Engineer: The target is a bacterial RNA polymerase alpha subunit C-terminal domain-containing protein.

Target sequence: MNSAKEHILSGSSFKTVISPGIRKALVEFWGSEKIVEQPEILADLGPDSISRINRIGRKSLQQIALALDSFGYIDSSHLWLLKRNNGKN

Starting nanobody, numbered sequentially: QVQLVESGGGLVQPGRSLRLSCAASGYTVSDYSTAWYRQAPGKQRELVASIASSGFTIYADSVKGRFTISRDNGKNTVYLQMNSLKPEDTAVYYCNVRRRNYWGQGTQVTVSS

A model of the two together, with the target as the first chain:
């Protein structure tokens, strides 16, 4: 354990705030744990793509957005969620 | 000018409770997400809990079921209710909003017998 090597607010800690059901749905969709270990993947996919994932409803999307915001992968969970109609459709 | 003032820390015995306050000025807490972070000596800052503008909340696994984040829009203040405190909760606690490069002084929480 390298506590002296700096623990940053990293993507690996991101998955600890995502409920197990949501994490499982994301991993099943992506095919690997990378989707929750590298949250920039989720930020880049956008809310429209994520909302279409099996078992990912509106509350799940809110949790994902807030986690992305809290870890600094997006500037604002509210504004990011609004991209559902104007983003990468 | 945005200002966030943390308060409510102290020295408490394991199993006790504390409530932290994050009083905000220069912005409206209901318009943004606000989060509590903590940093123990020699460790990196970690997320404890966050509350979205919508009121939706998330928590780190280590505090789920023990800590509750809440918001009082009338007082423009965000709270962290910390129950069943453990020695590993000892840290300086910070609140932060959207502007991640701004960190106040924090409030020290020490859990020790």

Analyst: All structures and binding effects here come from evaluating computer models, not from measurement.

Engineer: The starting nanobody is our reference. What does S54F+F56Y do in CDR2? S54 has no lasting contact, while F56 rests against target Q62 and Q63.

Analyst: Computed binding goes down sharply. No reliable pose emerges, so the new contacts are unknown. Either a bulky ring at 54 or an added hydroxyl at 56 could be responsible.

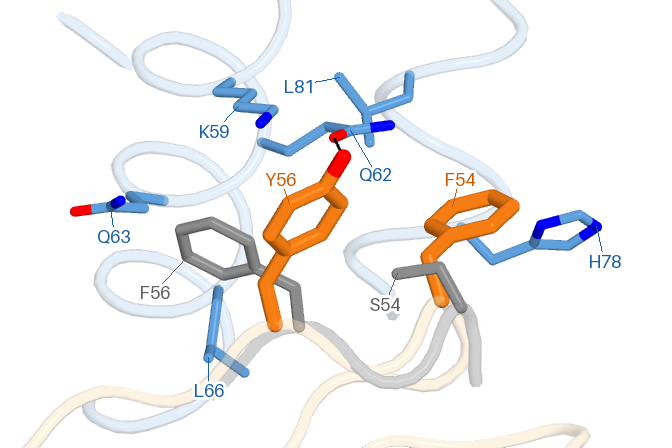
S54F+F56Y near target Q62, Q63 and L66, with old side chains gray, new ones orange and target residues blue. Throughout, dashed lines are the polar contacts of just the one model drawn; some don't hold up in repeat predictions, and the text doesn't count them.

Engineer: What about S54N+R98N? Neither S54 nor R98, in CDR3, holds a consistent contact.

Analyst: Predicted affinity is essentially unchanged. N54 grazes target Q62 and N98 lies against target D69, without a net gain. The start remains the reference.

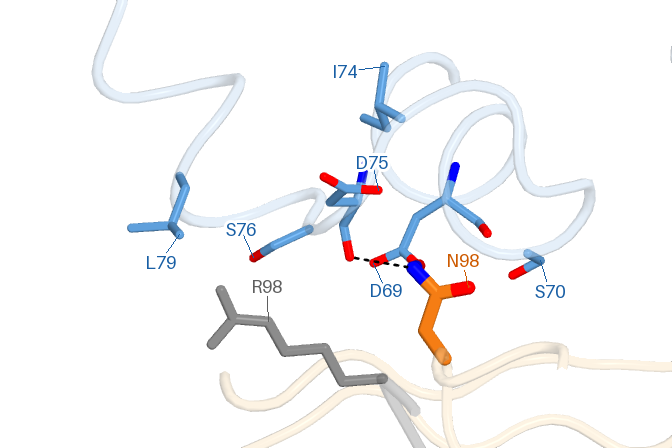
R98N near target D69, S70 and I74.

Engineer: And R98N+R100N? Both CDR3 arginines lack a stable partner on the target.

Analyst: Computed binding goes up, and this design becomes the reference. N98 hydrogen bonds to the side chain and backbone of target D69 and sits against target S70, while N100 stays unengaged. The short amide seems to suit this polar stretch of helix. Still, R98N brings no gain alongside S54N, so its partner edit may matter.

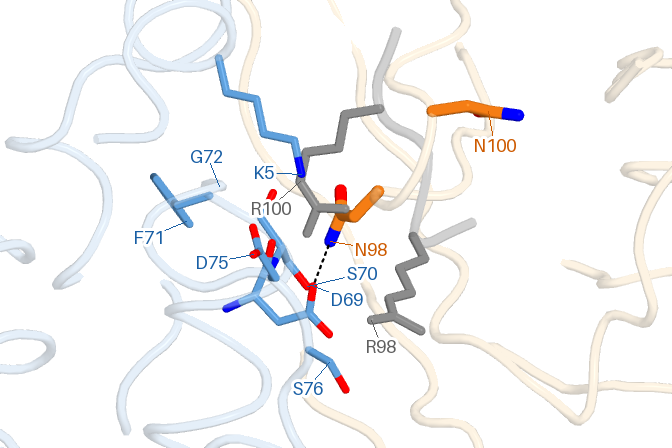
R98N+R100N near target D69, S70 and G72.

Engineer: From there, how does S50Y+Y59I+N98G fare? In CDR2, S50 contacts target L66 and hydrogen bonds to target S70, and Y59 brushes target T16 and V17. N98 has those bonds to target D69.

Analyst: Predicted affinity is lower, and the nanobody docks differently. Y50 lies against target I41, D44 and L45, hydrogen bonding to D44. G98 only skims that aspartate, and I59 has no regular partner. Tyrosine may be too large for the serine's place, and glycine cannot supply the amide's bonds.

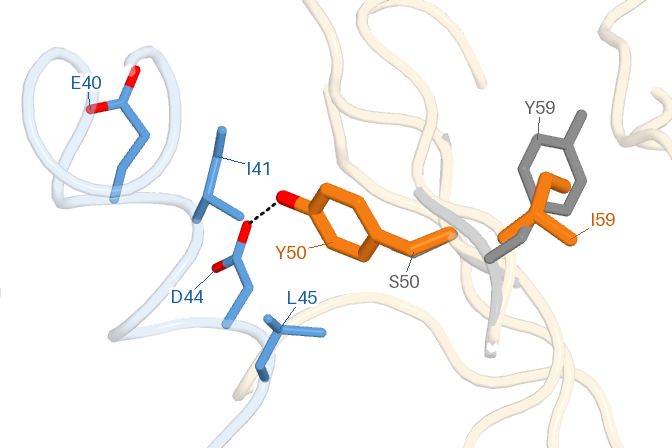
S50Y+Y59I near target I41, D44 and L45, with the old binder laid onto the new pose.

Engineer: What happens with I51V+F56S+T57F, all in CDR2? I51 and T57 lightly touch target L66, and F56 covers target Q62 and Q63.

Analyst: Computed binding goes down. All the new side chains make only glancing contact. Binder K64 gains a hydrogen bond to the backbone of target T16, but binder D61 loses its own, and binder L47 leaves target V17. Serine probably cannot replace the ring's broad surface.

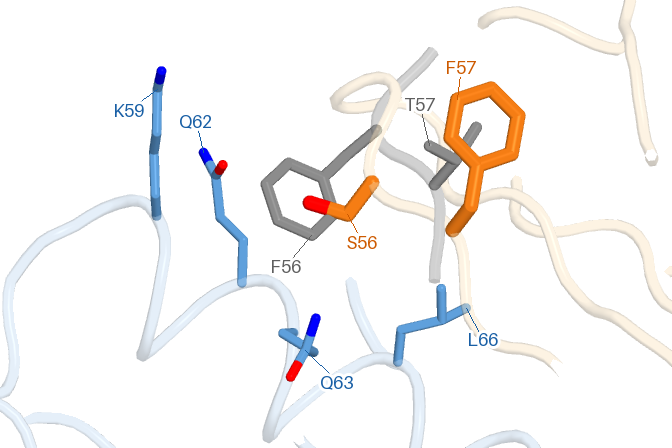
F56S+T57F near target Q62, Q63 and L66.

Engineer: Consider S53H+T57W+N101W. S53 in CDR2 grazes target H78, T57 grazes target L66, and N101 in CDR3 grazes target A4.

Analyst: This design has lower predicted affinity. H53 settles against target H78, but W57 and W101 merely brush target L66 and S3, respectively. Binder L47 again loses target V17, so the added bulk may disturb the fit while burying little.

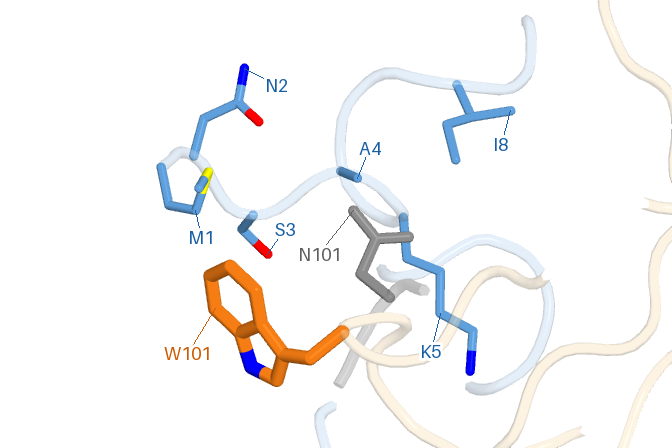
N101W near target S3, A4 and K5.

Engineer: How about S50V+I58V+Y59K? S50 bonds to target S70 and Y59 skims target T16 and V17. I58, also in CDR2, nestles among target V17, Q63, L66 and A67.

Analyst: Predicted affinity is much lower, with no dependable pose. Valine has no hydroxyl to offer at 50 and less hydrophobic reach at 58. Both are plausible costs, though the lysine may contribute too.

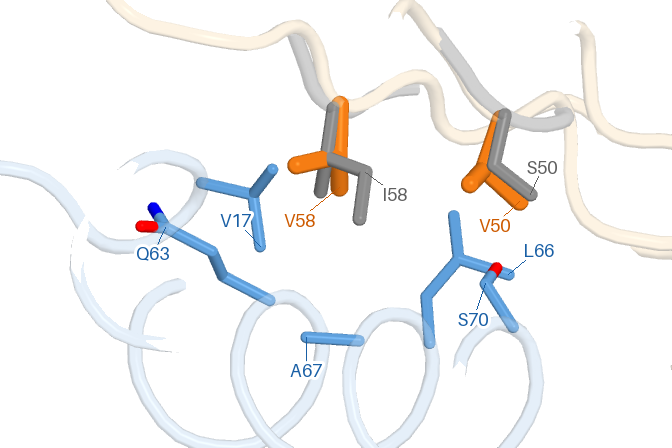
S50V+I58V near target V17, L66, A67 and S70, with the variant laid onto the reference pose.

Engineer: And F56V+I58R+Y59V? F56 and I58 lie along the target helix carrying Q63, while Y59 lightly meets target T16 and V17.

Analyst: Computed binding goes down steeply, and the placement is uncertain. Arginine would bring a long, charged side chain into a largely nonpolar patch, a likely mismatch that cannot be separated from the loss of both rings.

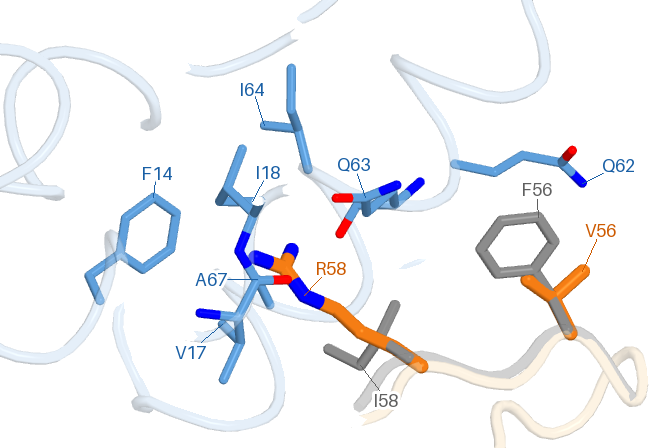
F56V+I58R near target V17, Q63 and A67, with the variant laid onto the reference pose.

Engineer: What does I51V+F56E give? I51 just reaches target L66, and F56 leans on target Q62 and Q63.

Analyst: Much lower predicted affinity. V51 keeps the faint contact, E56 only skims target Q62, Q63 and L66, and binder framework residues Y37 and R45 lose target L9. I51V also appears in the milder loss with F56S, which suggests glutamate is a particularly poor substitute for the ring.

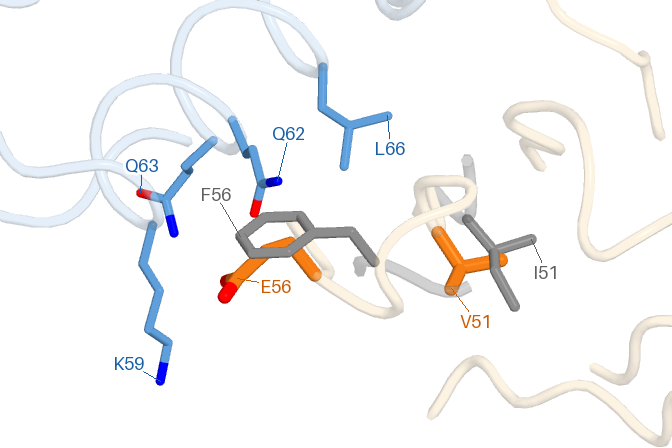
I51V+F56E near target K59, Q62, Q63 and L66.

Engineer: Take T57F+Y59W. The old residues touch the target only lightly, T57 at L66 and Y59 at T16 and V17.

Analyst: Computed binding goes down by a wide margin, and no pose is trustworthy. Those faint contacts don't explain it. Larger rings on both sides of binder I58 might distort its strand.

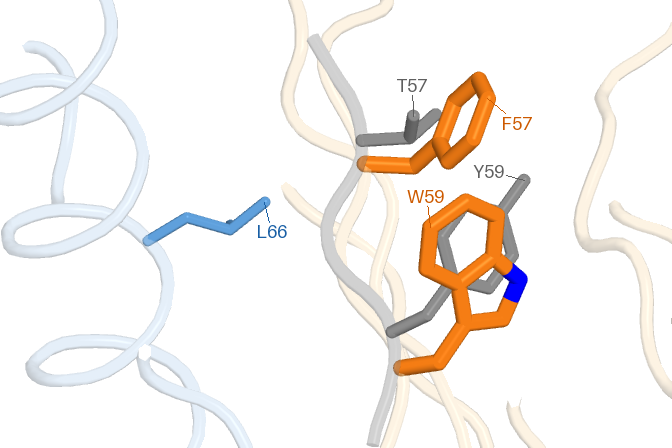
T57F+Y59W near target L66.

Engineer: What about T34Q+N98R? T34, in CDR1, has no consistent contact, while N98 bonds to target D69 and rests against target S70.

Analyst: Predicted affinity is lower. Q34 stays unengaged. R98 keeps a hydrogen bond to the backbone of target D69 and lies against target G72, but the bond to the aspartate's side chain is gone. Despite its complementary charge, arginine may be too long to fit as asparagine does.

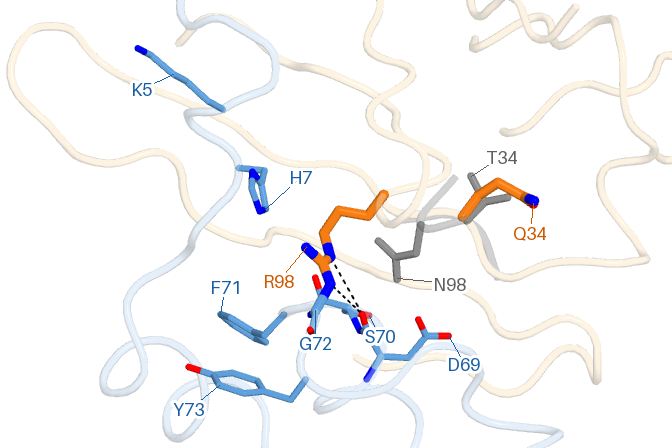
T34Q+N98R near target D69, S70 and G72.

Engineer: How does S53T+F56M+Y59W compare? S53 brushes target H78, F56 contacts target Q62 and Q63, and Y59 brushes target T16 and V17.

Analyst: Computed binding goes down heavily. M56 does lie against target K59, Q62 and Q63, but T53 loses contact and W59 only grazes target V17. Binder R45 leaves target L9, and binder D61 loses its backbone bond to target T16. Preserving contact at 56 apparently isn't enough when the framework slips.

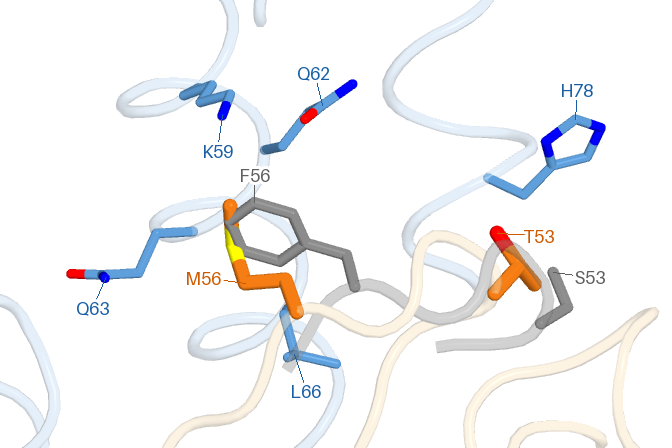
S53T+F56M near target K59, Q62, Q63 and H78.

Engineer: And S33A+N98R+R99G? Both S33 in CDR1 and N98 hydrogen bond to target D69, while R99 in CDR3 has no fixed partner.

Analyst: Here predicted affinity is lower. A33 only skims target L66 and D69, R98 bonds to the backbone of target D75 instead, and G99 is unengaged. Losing the serine and asparagine bonds to the aspartate is the likely cost.

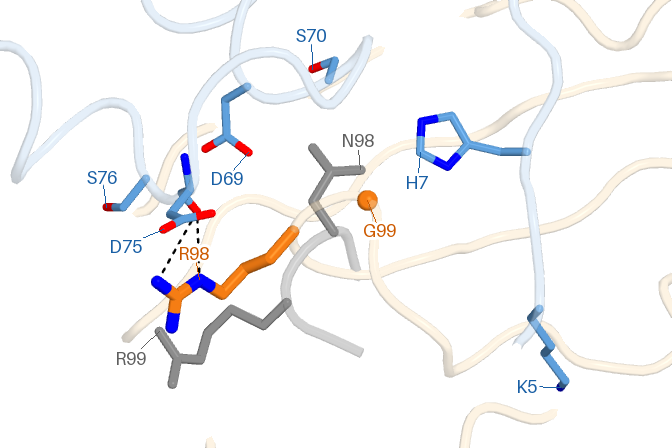
N98R+R99G near target D69, S70 and D75.

Engineer: What comes of S50G+T57N+N101D? S50 meets target L66 and bonds to target S70. T57 and N101 lightly touch target L66 and A4, respectively.

Analyst: Computed binding goes down a long way, with no settled pose. Glycine removes the hydroxyl that bonds to target S70, a possible cause among these simultaneous edits.

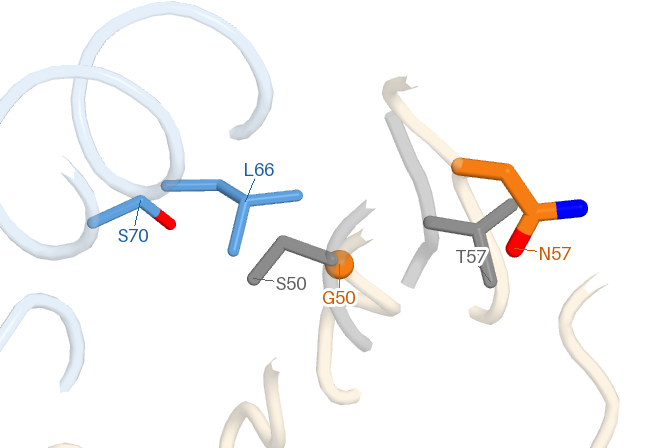
S50G+T57N near target L66 and S70.

Engineer: Consider A52Q+T57A in CDR2. A52 sits against target L66, which T57 only grazes.

Analyst: Predicted affinity is far lower, and the models give no credible placement. Alanine's methyl suits a close approach to leucine, so a longer, polar glutamine may crowd it. T57A could also matter.

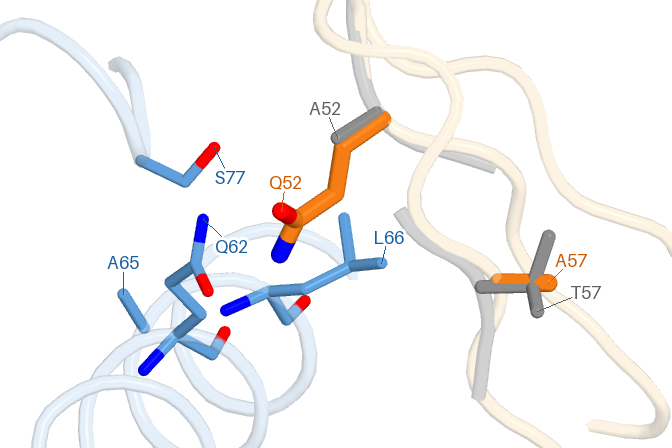
A52Q+T57A near target Q62, A65 and L66, with the variant laid onto the reference pose.

Engineer: How about S50G+I51Q+T57R? All of the old residues touch target L66, I51 and T57 faintly, and S50 also bonds to target S70.

Analyst: Computed binding goes down sharply. The new residues only brush target L66, position 50 loses its hydrogen bond, and binder Y37 and R45 lose target L9. Binder R99 gains a salt bridge to target D69 and hydrogen bonds to the backbone of target D69 and I74, but these seemingly cannot compensate.

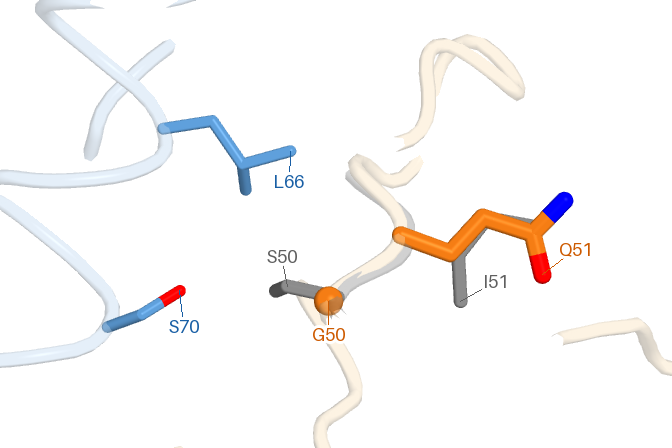
S50G+I51Q near target L66 and S70.

Engineer: What does A52Q+F56K+Y59F do? A52 contacts target L66, F56 covers target Q62 and Q63, and Y59 skims target T16 and V17.

Analyst: Predicted affinity is much lower, without a reliable pose. Glutamine may again crowd position 52, and lysine trades the ring for a positive charge near target K59. Neither explanation is isolated.

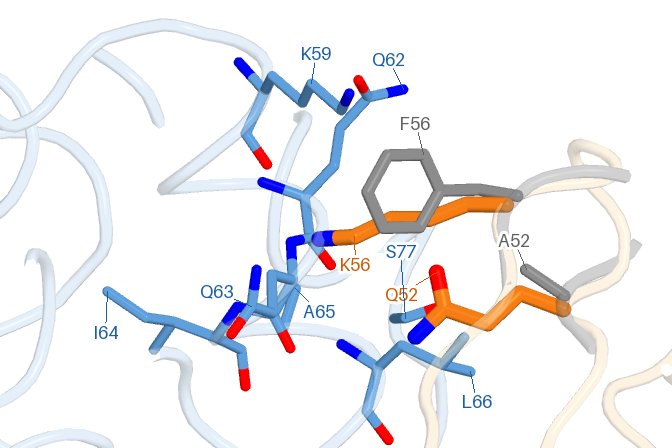
A52Q+F56K near target K59, Q62, Q63 and L66, with the variant laid onto the reference pose.

Engineer: And D31N+R99K+N101L? D31 in CDR1 and R99 have no lasting contacts, and N101 grazes target A4.

Analyst: Computed binding goes up, making this the reference. N31 and K99 stay unengaged, and L101 only brushes target N2 and A4. The gains lie elsewhere: binder Y37 meets target K5, the backbone of binder V97 hydrogen bonds to that lysine, and binder N98 bonds to the backbone of target I74. CDR3 may be seated better, though no single edit can take the credit.

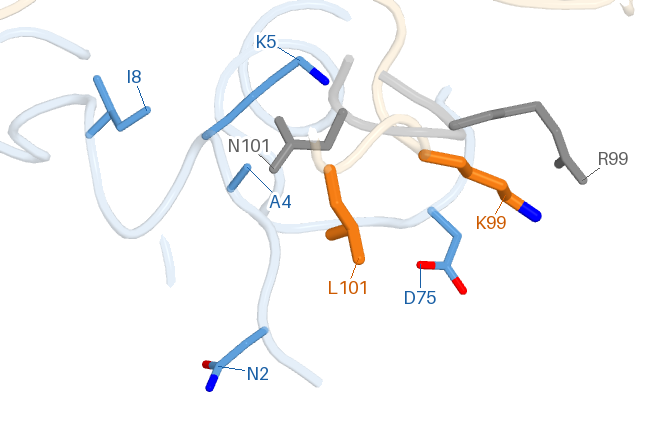
R99K+N101L near target N2, A4 and K5.

Engineer: Which design is best overall, and what does this target want?

Analyst: The best carries D31N+R98N+R99K+R100N+N101L, with a confidently modelled interface and much higher predicted affinity than the start.

Final sequence: QVQLVESGGGLVQPGRSLRLSCAASGYTVSNYSTAWYRQAPGKQRELVASIASSGFTIYADSVKGRFTISRDNGKNTVYLQMNSLKPEDTAVYYCNVNKNLYWGQGTQVTVSS

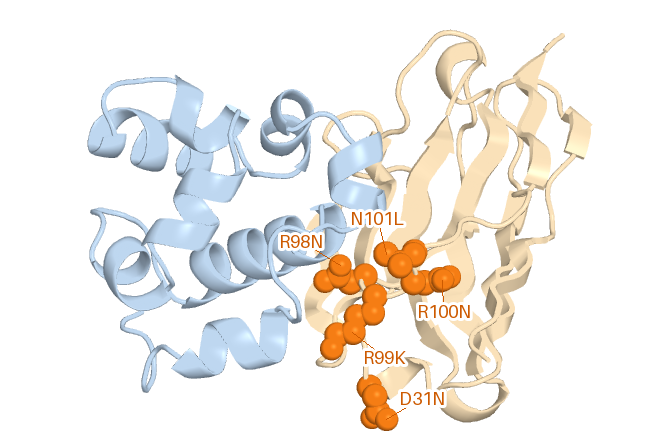
The whole final complex, with the target pale blue, the binder pale orange and side chains that differ from the start as orange spheres.

Analyst: The predictions favor short polar side chains around target D69 and S70: serine at binder 33 and 50, and asparagine at 98. Along the same target helix, they favor a small alanine at binder 52 against L66, phenylalanine at 56 over Q62 and Q63, and hydrophobic isoleucine at 58 between that helix and V17.

The framework also carries the modelled interface. Binder Y37, R45 and W103 cover the target's K5, I8 and L9, and binder L47 meets target V17, S70 and F71. Binder D61 bonds to the backbone of target T16 and forms a salt bridge with target R23, while the CDR3 backbone holds target K5.

The predictions argue against removing the serine hydroxyls, enlarging 50 or 52, putting charge at 56 or 58, or adding bulk at 57 or 59. Since the edits come in groups, these are tendencies, but the computed gains come from keeping CDR2 intact and adjusting mainly CDR3.